# Tuning an antibody against ribosomal protein uS17

A valine tips the short tail of this target, offering an oily knob next to a surface rich in lysine and arginine. The target was bacterial uS17, a protein of the small ribosomal subunit, and the binder was an antibody Fv.

Target sequence: MATTTTTNTEDKVKPKREEMGIVLSNKMQKTIVVKLDRRIRHAKYGKFITKTKKVKAHDEENTAAIGDLVLLVATKPLSKDKRYALKTVVRKASGV

Starting design: VH: QVQLVQSGGEVKKPGASVKVSCKASGYTDDFYGFSWVRQAPGQGLEWMGWINAKIDLAKYAQKVQGRVSMTIDTHTSTANMELRSLRSDDTAVYYCAKYVDGIDSSGRPTFKPVWGQGTTVTVSS VL: DVVMTQSPLSLPVTLGQPASISCRSSQSLLLSNGNTELSWFQQRPGQSPRRLIYKVSNRDSGVPDRFSGSGSGTDFTLKISRVEAEDVGVYYCMQESHDPVTFGGGTKVEIK

In silico complex, binder last:
């Protein structure tokens, strides 16, 4: 059996999907609930519509607050329903 | 560019209510979130709260909790703040503010706060 | 709430000379993700506040490079390298690392 270590020398890993949304809840430890908007094409009318979605994201340091605009990155599932991690807080809720 | 235009000044008696409006002109991108800050005569800035229509949520500073209501009419791009049971120490200039959402030349989000011109509310008997 | 203490309260300066404004927070503004949400605002006489600096040291677009911010933890400074007549006004620090948002009491800059 070859003891081949999986190489990580590929410099161009495909970018993980990033999503922006607004934090709805930060009550759970290391977990935020984020409201995402997705624009999807309506199959019948051919126009774009907005479809909302709530996702859980990992916030290791509990840094995001309700109302913050955040950038999430897709990850491997961290739990049954956590598939995103907090990348950054783009805009604080205060708006000032 | 985006401007926030506020309603005119008002004189009120203690116990009354006041409603201050804030209309975003020239704005087409993001009209979901507004903050309100007030400034008593000769004093500093005091954050009052924010509202975000995208998540249907408002948060208010504890000092005004129970007396303040904030709403957004997304059709008219207008935020409203109502302060009830007015007291003389509510005399202040009331400002609305929001981030203006944009994109830099590399396609990344940029955000700069824009403030309204202020609305003077005077509470006197 | 995080208390933001500014000094001096009043700062008379000579045109063309430097000015330095201090802001101290009652607790660290450094977040575990490495961010520090400390901003500086300018309010010219009769005008609305205008943000100059965000995240300690980043100038907003259109802010002259004579304005600079520095500091960490609980101690922060706004510097104006060469004061101009248009710099008259009140300067506020503000933190949003912790809820709720809080402002410093202000520093009035005036030409002597």
């Amino acid at each position: 059996m070859a003891t081949t270590t999986t190489t990580n020398t590929e410099d161009k890993v495909k970018p993980k999907r990033e999503e922006m949304g607004i934090v709805l809840s930060n009550k759970m430890q290391k977990t935020i609930v984020v409201k995402l908007d997705r624009r999807i094409r309506h199959a019948k009318y051919g126009k774009f519509i907005t479809k909302t979605k709530k996702v859980k994201a990992h916030d290791e340091e509990n840094t995001a607050a309700i109302g913050d605009l955040v950038l999430l990155v897709a990850t491997k599932p961290l739990s049954k329903d956590k598939r995103y991690a907090l990348k950054t807080v783009v805009r604080k809720a205060s708006g000032v | 560019q985006v401007q926030l235009v506020q309603s005119g000044g008002e004189v009120k008696k203690p116990g009354a209510s006041v409603k201050v409006s804030c209309k975003a002109s020239g704005y087409t991108d993001d009209f979901y979130g507004f903050s309100w800050v007030r400034q008593a005569p000769g004093q500093g800035l005091e954050w009052m709260g924010w509202i975000n229509a995208k998540i249907d949520l408002a948060k208010y500073a504890q000092k005004v909790q129970g007396r303040v209501s904030m709403t957004i009419d997304t059709h008219t791009s207008t935020a409203n703040m109502e302060l009830r049971s007015l007291r003389s120490d509510d005399t202040a200039v009331y400002y609305c503010a929001k981030y203006v959402d944009g994109i830099d030349s590399s396609g990344r989000p940029t955000f700069k706060p824009v403030w309204g011109q202020g609305t003077t509310v005077t509470v006197s008997s | 709430d995080v208390v933001m203490t500014q000094s001096p309260l009043s700062l008379p300066v000579t045109l063309g000379q430097p000015a330095s404004i201090s802001c101290r927070s009652s607790q660290s503004l450094l977040l575990s993700n490495g961010n520090t949400e400390l901003s500086w605002f300018q309010q010219r006489p009769g005008q609305s506040p205008r943000r100059l600096i965000y995240k300690v040291s980043n100038r907003d677009s259109g802010v002259p490079d004579r304005f600079s911010g520095s500091g960490s933890g609980t101690d922060f400074t706004l510097k104006i390298s060469r004061v101009e007549a248009e710099d008259v006004g009140v300067y506020y620090c503000m933190q949003e690392s912790h809820d709720p948002v809080t402002f410093g009491g202000g520093t009035k800059v005036e030409i002597k």

All structures and binding effects here came from computation, not experiment. Numbering runs sequentially along each chain, and residues without a heavy-chain or light-chain label are the target's.

Initially, both antibody chains surrounded that valine, V96. Nearby R91 met heavy-chain Y99, D101 and F111, while heavy-chain K54 and I55 rested on I22.

1. With D to L at light-chain position 99, predicted affinity was far lower than the starting design's. The aspartate had only grazed A65, yet the mutant could not be placed reliably on the target. So faint a contact did not explain the loss.

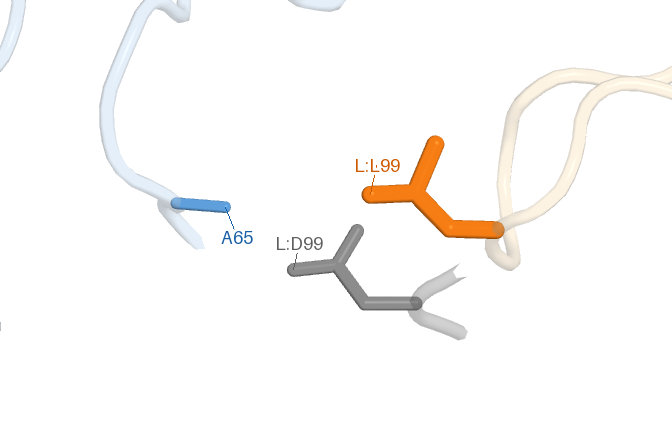
D to L at light-chain position 99 beside target A65, with the old side chain gray, the new one orange and target residues blue. Dashes in these pictures mark polar contacts in a single prediction; the discussion ignores those that don't recur across predictions.

2. Modelled binding with K to F at light-chain position 55 worsened sharply. The lysine had made no lasting target contact and the mutant found no convincing binding position, leaving the cause unclear.

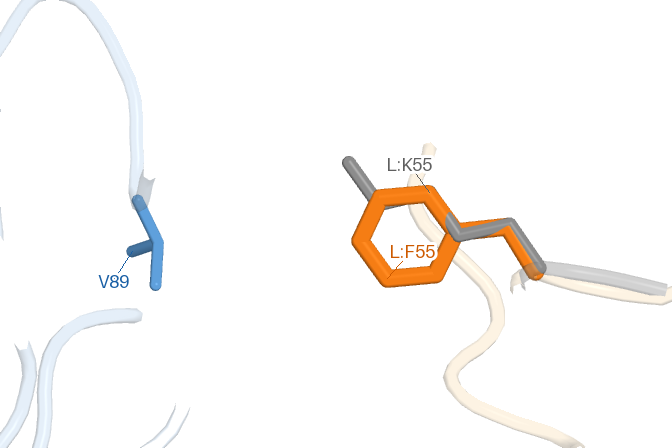
K to F at light-chain position 55, overlaid on the earlier pose, with target V89.

3. When N to G at heavy-chain position 52 accompanied I to P at heavy-chain position 55, the predicted hold loosened greatly. The asparagine had brushed I22 and G67, and the isoleucine had covered I22, L24 and K35. No dependable arrangement remained, perhaps because glycine and proline disturbed the loop's shape.

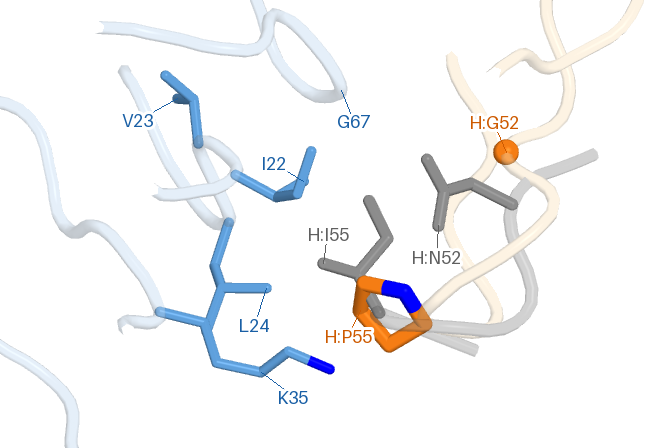
Heavy-chain N to G at 52 and I to P at 55, with target I22, L24, K35 and G67.

4. For Y to E at heavy-chain position 99, the model gave essentially unaltered binding. Glutamate kept the tyrosine's contacts with R91 and G95 and added a salt bridge to R91. The cost of stripping water from the charges may have cancelled that gain. The starting design remained the current lead.

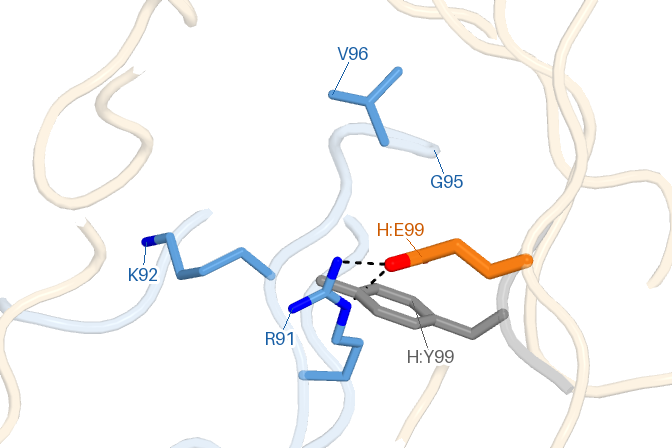
Y to E at heavy-chain position 99, with target R91 and G95.

5. Here I to L at heavy-chain position 55, with E to Y at light-chain position 96, lowered predicted binding steeply. The isoleucine had lain on the I22 and L24 patch, while the glutamate had touched K92 and hydrogen-bonded to S94. The mutant's placement was uncertain, and either mutation could have been responsible.

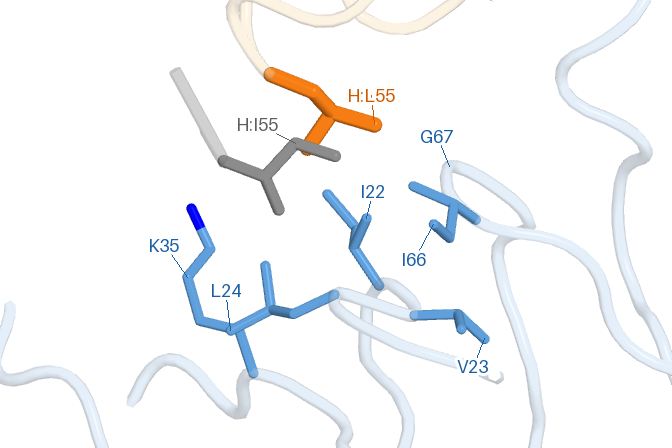
I to L at heavy-chain position 55, with target I22, L24 and K35.

6. Assessed computationally, M to I at light-chain position 94 performed much like the current lead and was not kept. Methionine had pressed against V96, whereas isoleucine scarcely reached it, suggesting some slack in that contact.

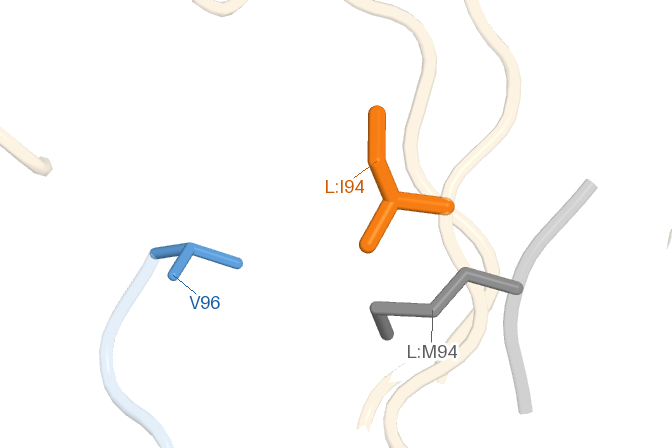
M to I at light-chain position 94, with target V96.

7. With Y to S at heavy-chain position 99, computed affinity was higher. Where the ring had leaned on R91 and G95, serine hydrogen-bonded to R91 and the G95 backbone. Light-chain R51 also gained a hydrogen bond to the V96 backbone, despite approaching the similarly charged R91. A smaller side chain probably let the tail settle better. This mutant became the current lead.

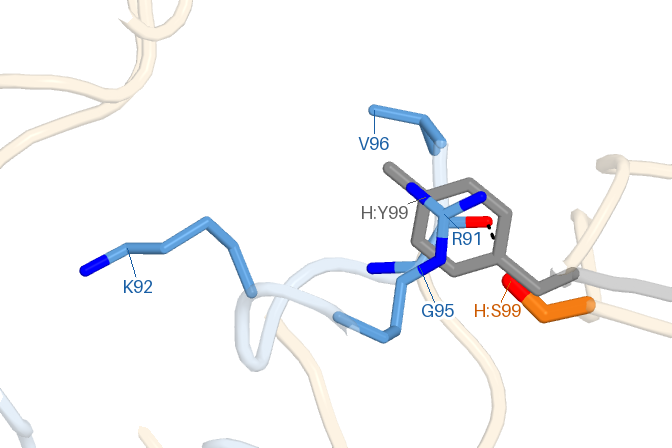
Y to S at heavy-chain position 99, with target R91, G95 and V96.

8. Predicted binding with S to L at heavy-chain position 99 worsened. Leucine touched R91 and G95 without serine's hydrogen bonds, and V96 lost its contacts with light-chain F41 and R51. That fitted the idea that bulk here crowded the tail.

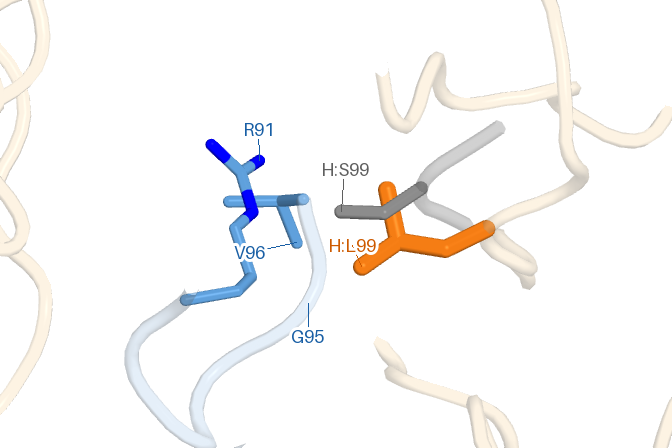
S to L at heavy-chain position 99, with target R91, G95 and V96.

9. Given K to M at heavy-chain position 112 and S to V at light-chain position 32, the modelled hold loosened drastically. The lysine had lacked a steady target partner, and the serine had just skimmed E61 and T63. With no trustworthy structure for the mutant complex, the contacts offered no explanation.

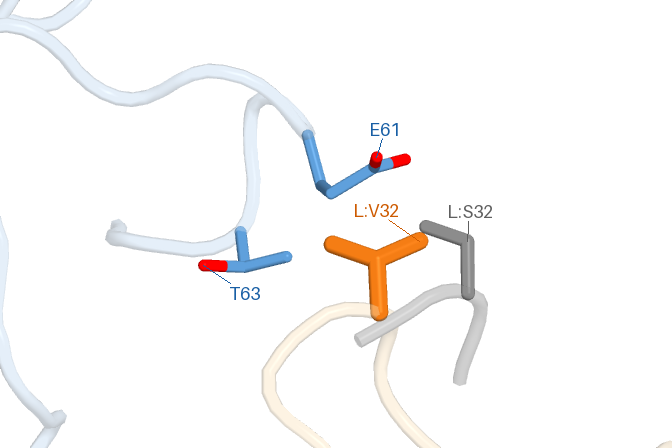
S to V at light-chain position 32, overlaid on the earlier pose, with target E61 and T63.

10. For N to E at heavy-chain position 52, the model returned impaired binding. Unlike the lightly touching asparagine, glutamate sat against I22 and formed a salt bridge with R91. However, heavy-chain W50 left I66 and light-chain R51 lost its bond to V96. The new charge pair apparently did not repay the rearrangement.

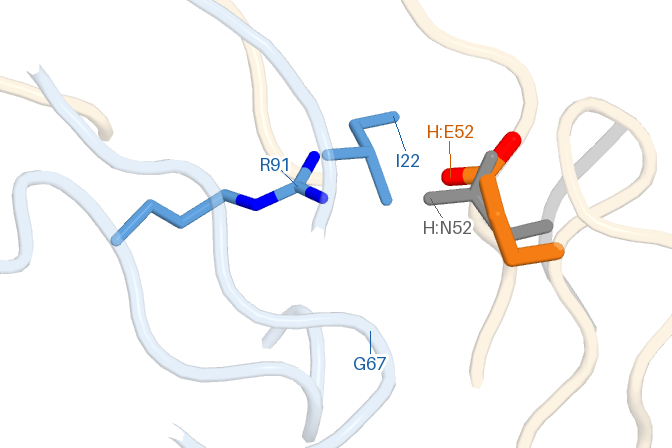
N to E at heavy-chain position 52, with target I22, G67 and R91.

11. Here Y to F at heavy-chain position 32, with N to L at heavy-chain position 52, lowered computed binding. Phenylalanine kept L69 and added R91, while leucine lay more firmly on I22 and G67. The same I66 and V96 contacts disappeared as in the previous mutant, hinting, without proof, that replacing the asparagine was the problem.

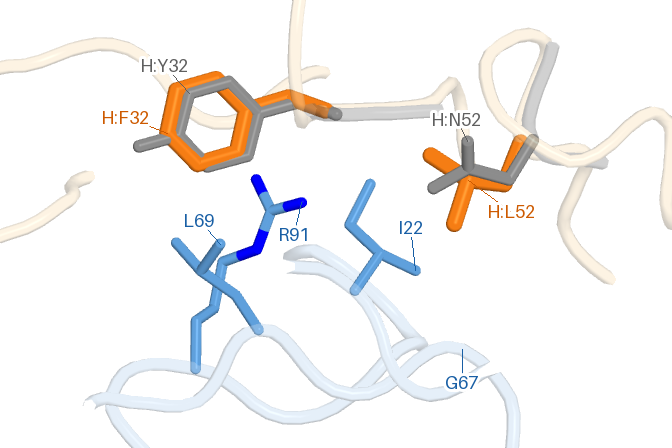
Heavy-chain Y to F at 32 and N to L at 52, with target I22, G67, L69 and R91.

12. Once modelled, E to W at light-chain position 37 outperformed the current lead and was carried forward. Glutamate had touched only K92, but tryptophan spread across V89, R91 and K92. Lysine and arginine have long hydrocarbon stems, which, together with the valine, plausibly made a good bed for a broad ring.

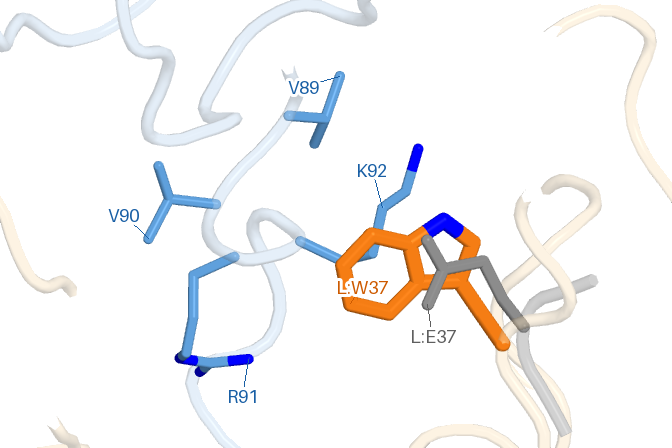
E to W at light-chain position 37, with target V89, R91 and K92.

13. With G to L at heavy-chain position 33 and K to I at heavy-chain position 54, predicted affinity was higher. Leucine brushed R91 and the tail, where glycine had made no steady contact. Isoleucine gave up lysine's salt bridge to D37, kept the backbone hydrogen bond to K35, and nestled among I22, K35, D37, R39 and I40. Heavy-chain D29 gained a salt bridge to R41 and heavy-chain Y32 a hydrogen bond to R91, although heavy-chain F31 left I22 and L69. Both mutations joined the current lead, their separate contributions unknown.

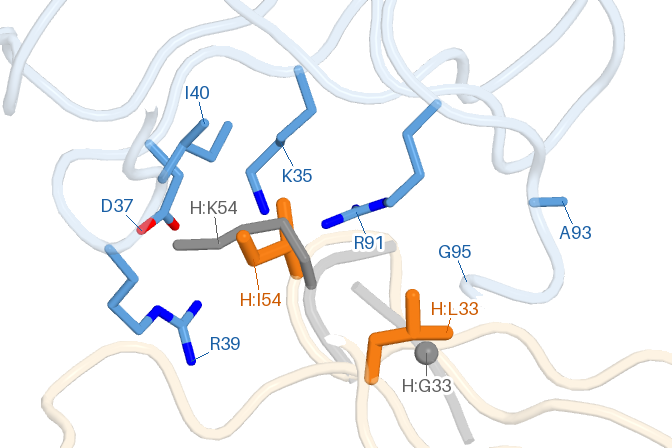
Heavy-chain G to L at 33 and K to I at 54, with target K35, D37, R39, I40 and R91.

14. Computed binding with I to L at heavy-chain position 54 worsened. Leucine retained the backbone bond to K35, but its packing shrank to D37, and heavy-chain Y32 lost R39. Since these side chains are the same size, the position of the branch probably mattered.

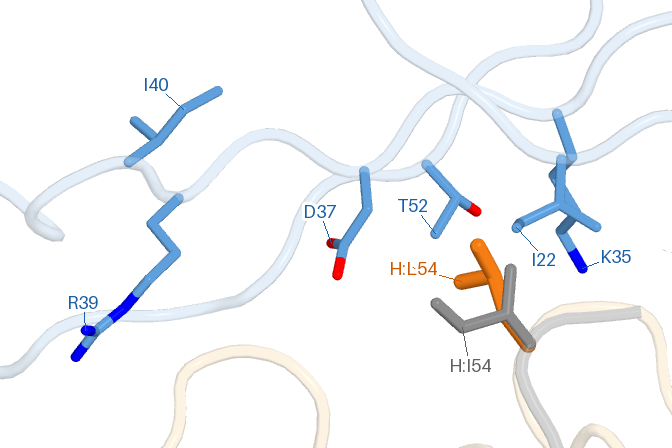
I to L at heavy-chain position 54, with target I22, K35, D37, R39 and I40.

15. With I to W at heavy-chain position 54 and S to I at heavy-chain position 99 both present, the predicted hold loosened. Tryptophan traded R39 and I40 for L36, T50 and T52. The new isoleucine touched R91 and G95, where serine by then had only rested on G95. Heavy-chain D29 and Y32 lost their bonds to R41 and R91, respectively. Extra bulk at either position could have been the cause.

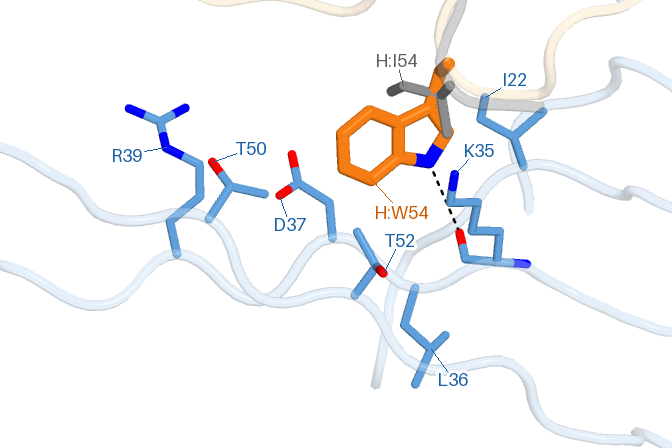
I to W at heavy-chain position 54, with target K35, L36, D37, T50 and T52.

16. For D to Q at heavy-chain position 29 with P to Y at heavy-chain position 109, the model showed roughly unaltered binding. Glutamine stayed against R41 but lost the salt bridges to R41 and K47, while tyrosine added H42 to proline's contacts with A43 and K44. These effects may have cancelled, or both been small. Light-chain R51 also lost its V96 bond, so that bond alone seemed a poor explanation for earlier setbacks. Neither mutation was kept.

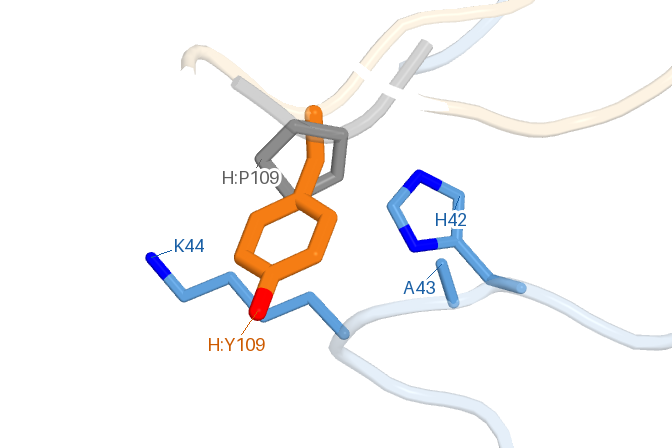
P to Y at heavy-chain position 109, with target H42, A43 and K44.

The best design overall was mutant 13, predicted to bind far better than the start. It carried heavy-chain L33, I54 and S99, and light-chain W37.

Final design: VH: QVQLVQSGGEVKKPGASVKVSCKASGYTDDFYLFSWVRQAPGQGLEWMGWINAIIDLAKYAQKVQGRVSMTIDTHTSTANMELRSLRSDDTAVYYCAKSVDGIDSSGRPTFKPVWGQGTTVTVSS VL: DVVMTQSPLSLPVTLGQPASISCRSSQSLLLSNGNTWLSWFQQRPGQSPRRLIYKVSNRDSGVPDRFSGSGSGTDFTLKISRVEAEDVGVYYCMQESHDPVTFGGGTKVEIK

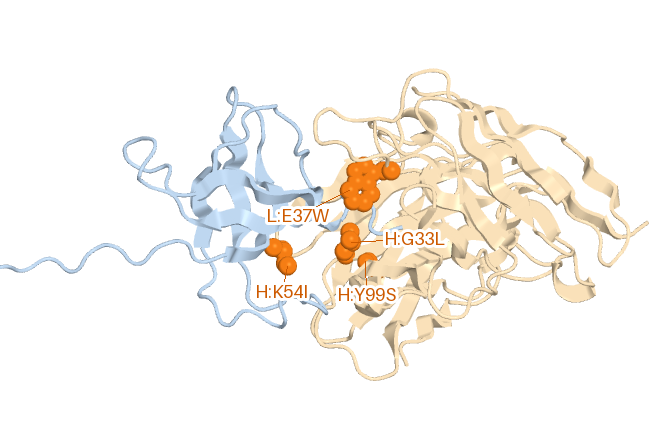
The whole final complex, with the target pale blue, the binder pale orange and side chains that differ from the start as orange spheres.

The predictions favored a binder that cradled the target's tail. Heavy-chain P113 and light-chain F41 and M94 enclosed V96, while heavy-chain S35 and light-chain E96 hydrogen-bonded to S94. Beside G95, small, polar serine did best at heavy-chain position 99. Aromatic rings covered the adjoining surface: light-chain W37 on V89 and K92, heavy-chain Y32 and F111 on R91, and heavy-chain W50 on I66 and G67. At heavy-chain position 54, the preference was for isoleucine's branched shape across I22, R39 and I40, introduced alongside leucine at heavy-chain position 33.

The predictions also favored keeping heavy-chain N52 and, less certainly, heavy-chain I55, which was only ever changed alongside another residue. They argued against bulk at heavy-chain position 99 and against the oily replacements tried for light-chain K55 and D99. Despite this site's positive charge, new salt bridges to R91 brought no predicted gain, and close fit appeared to count for more.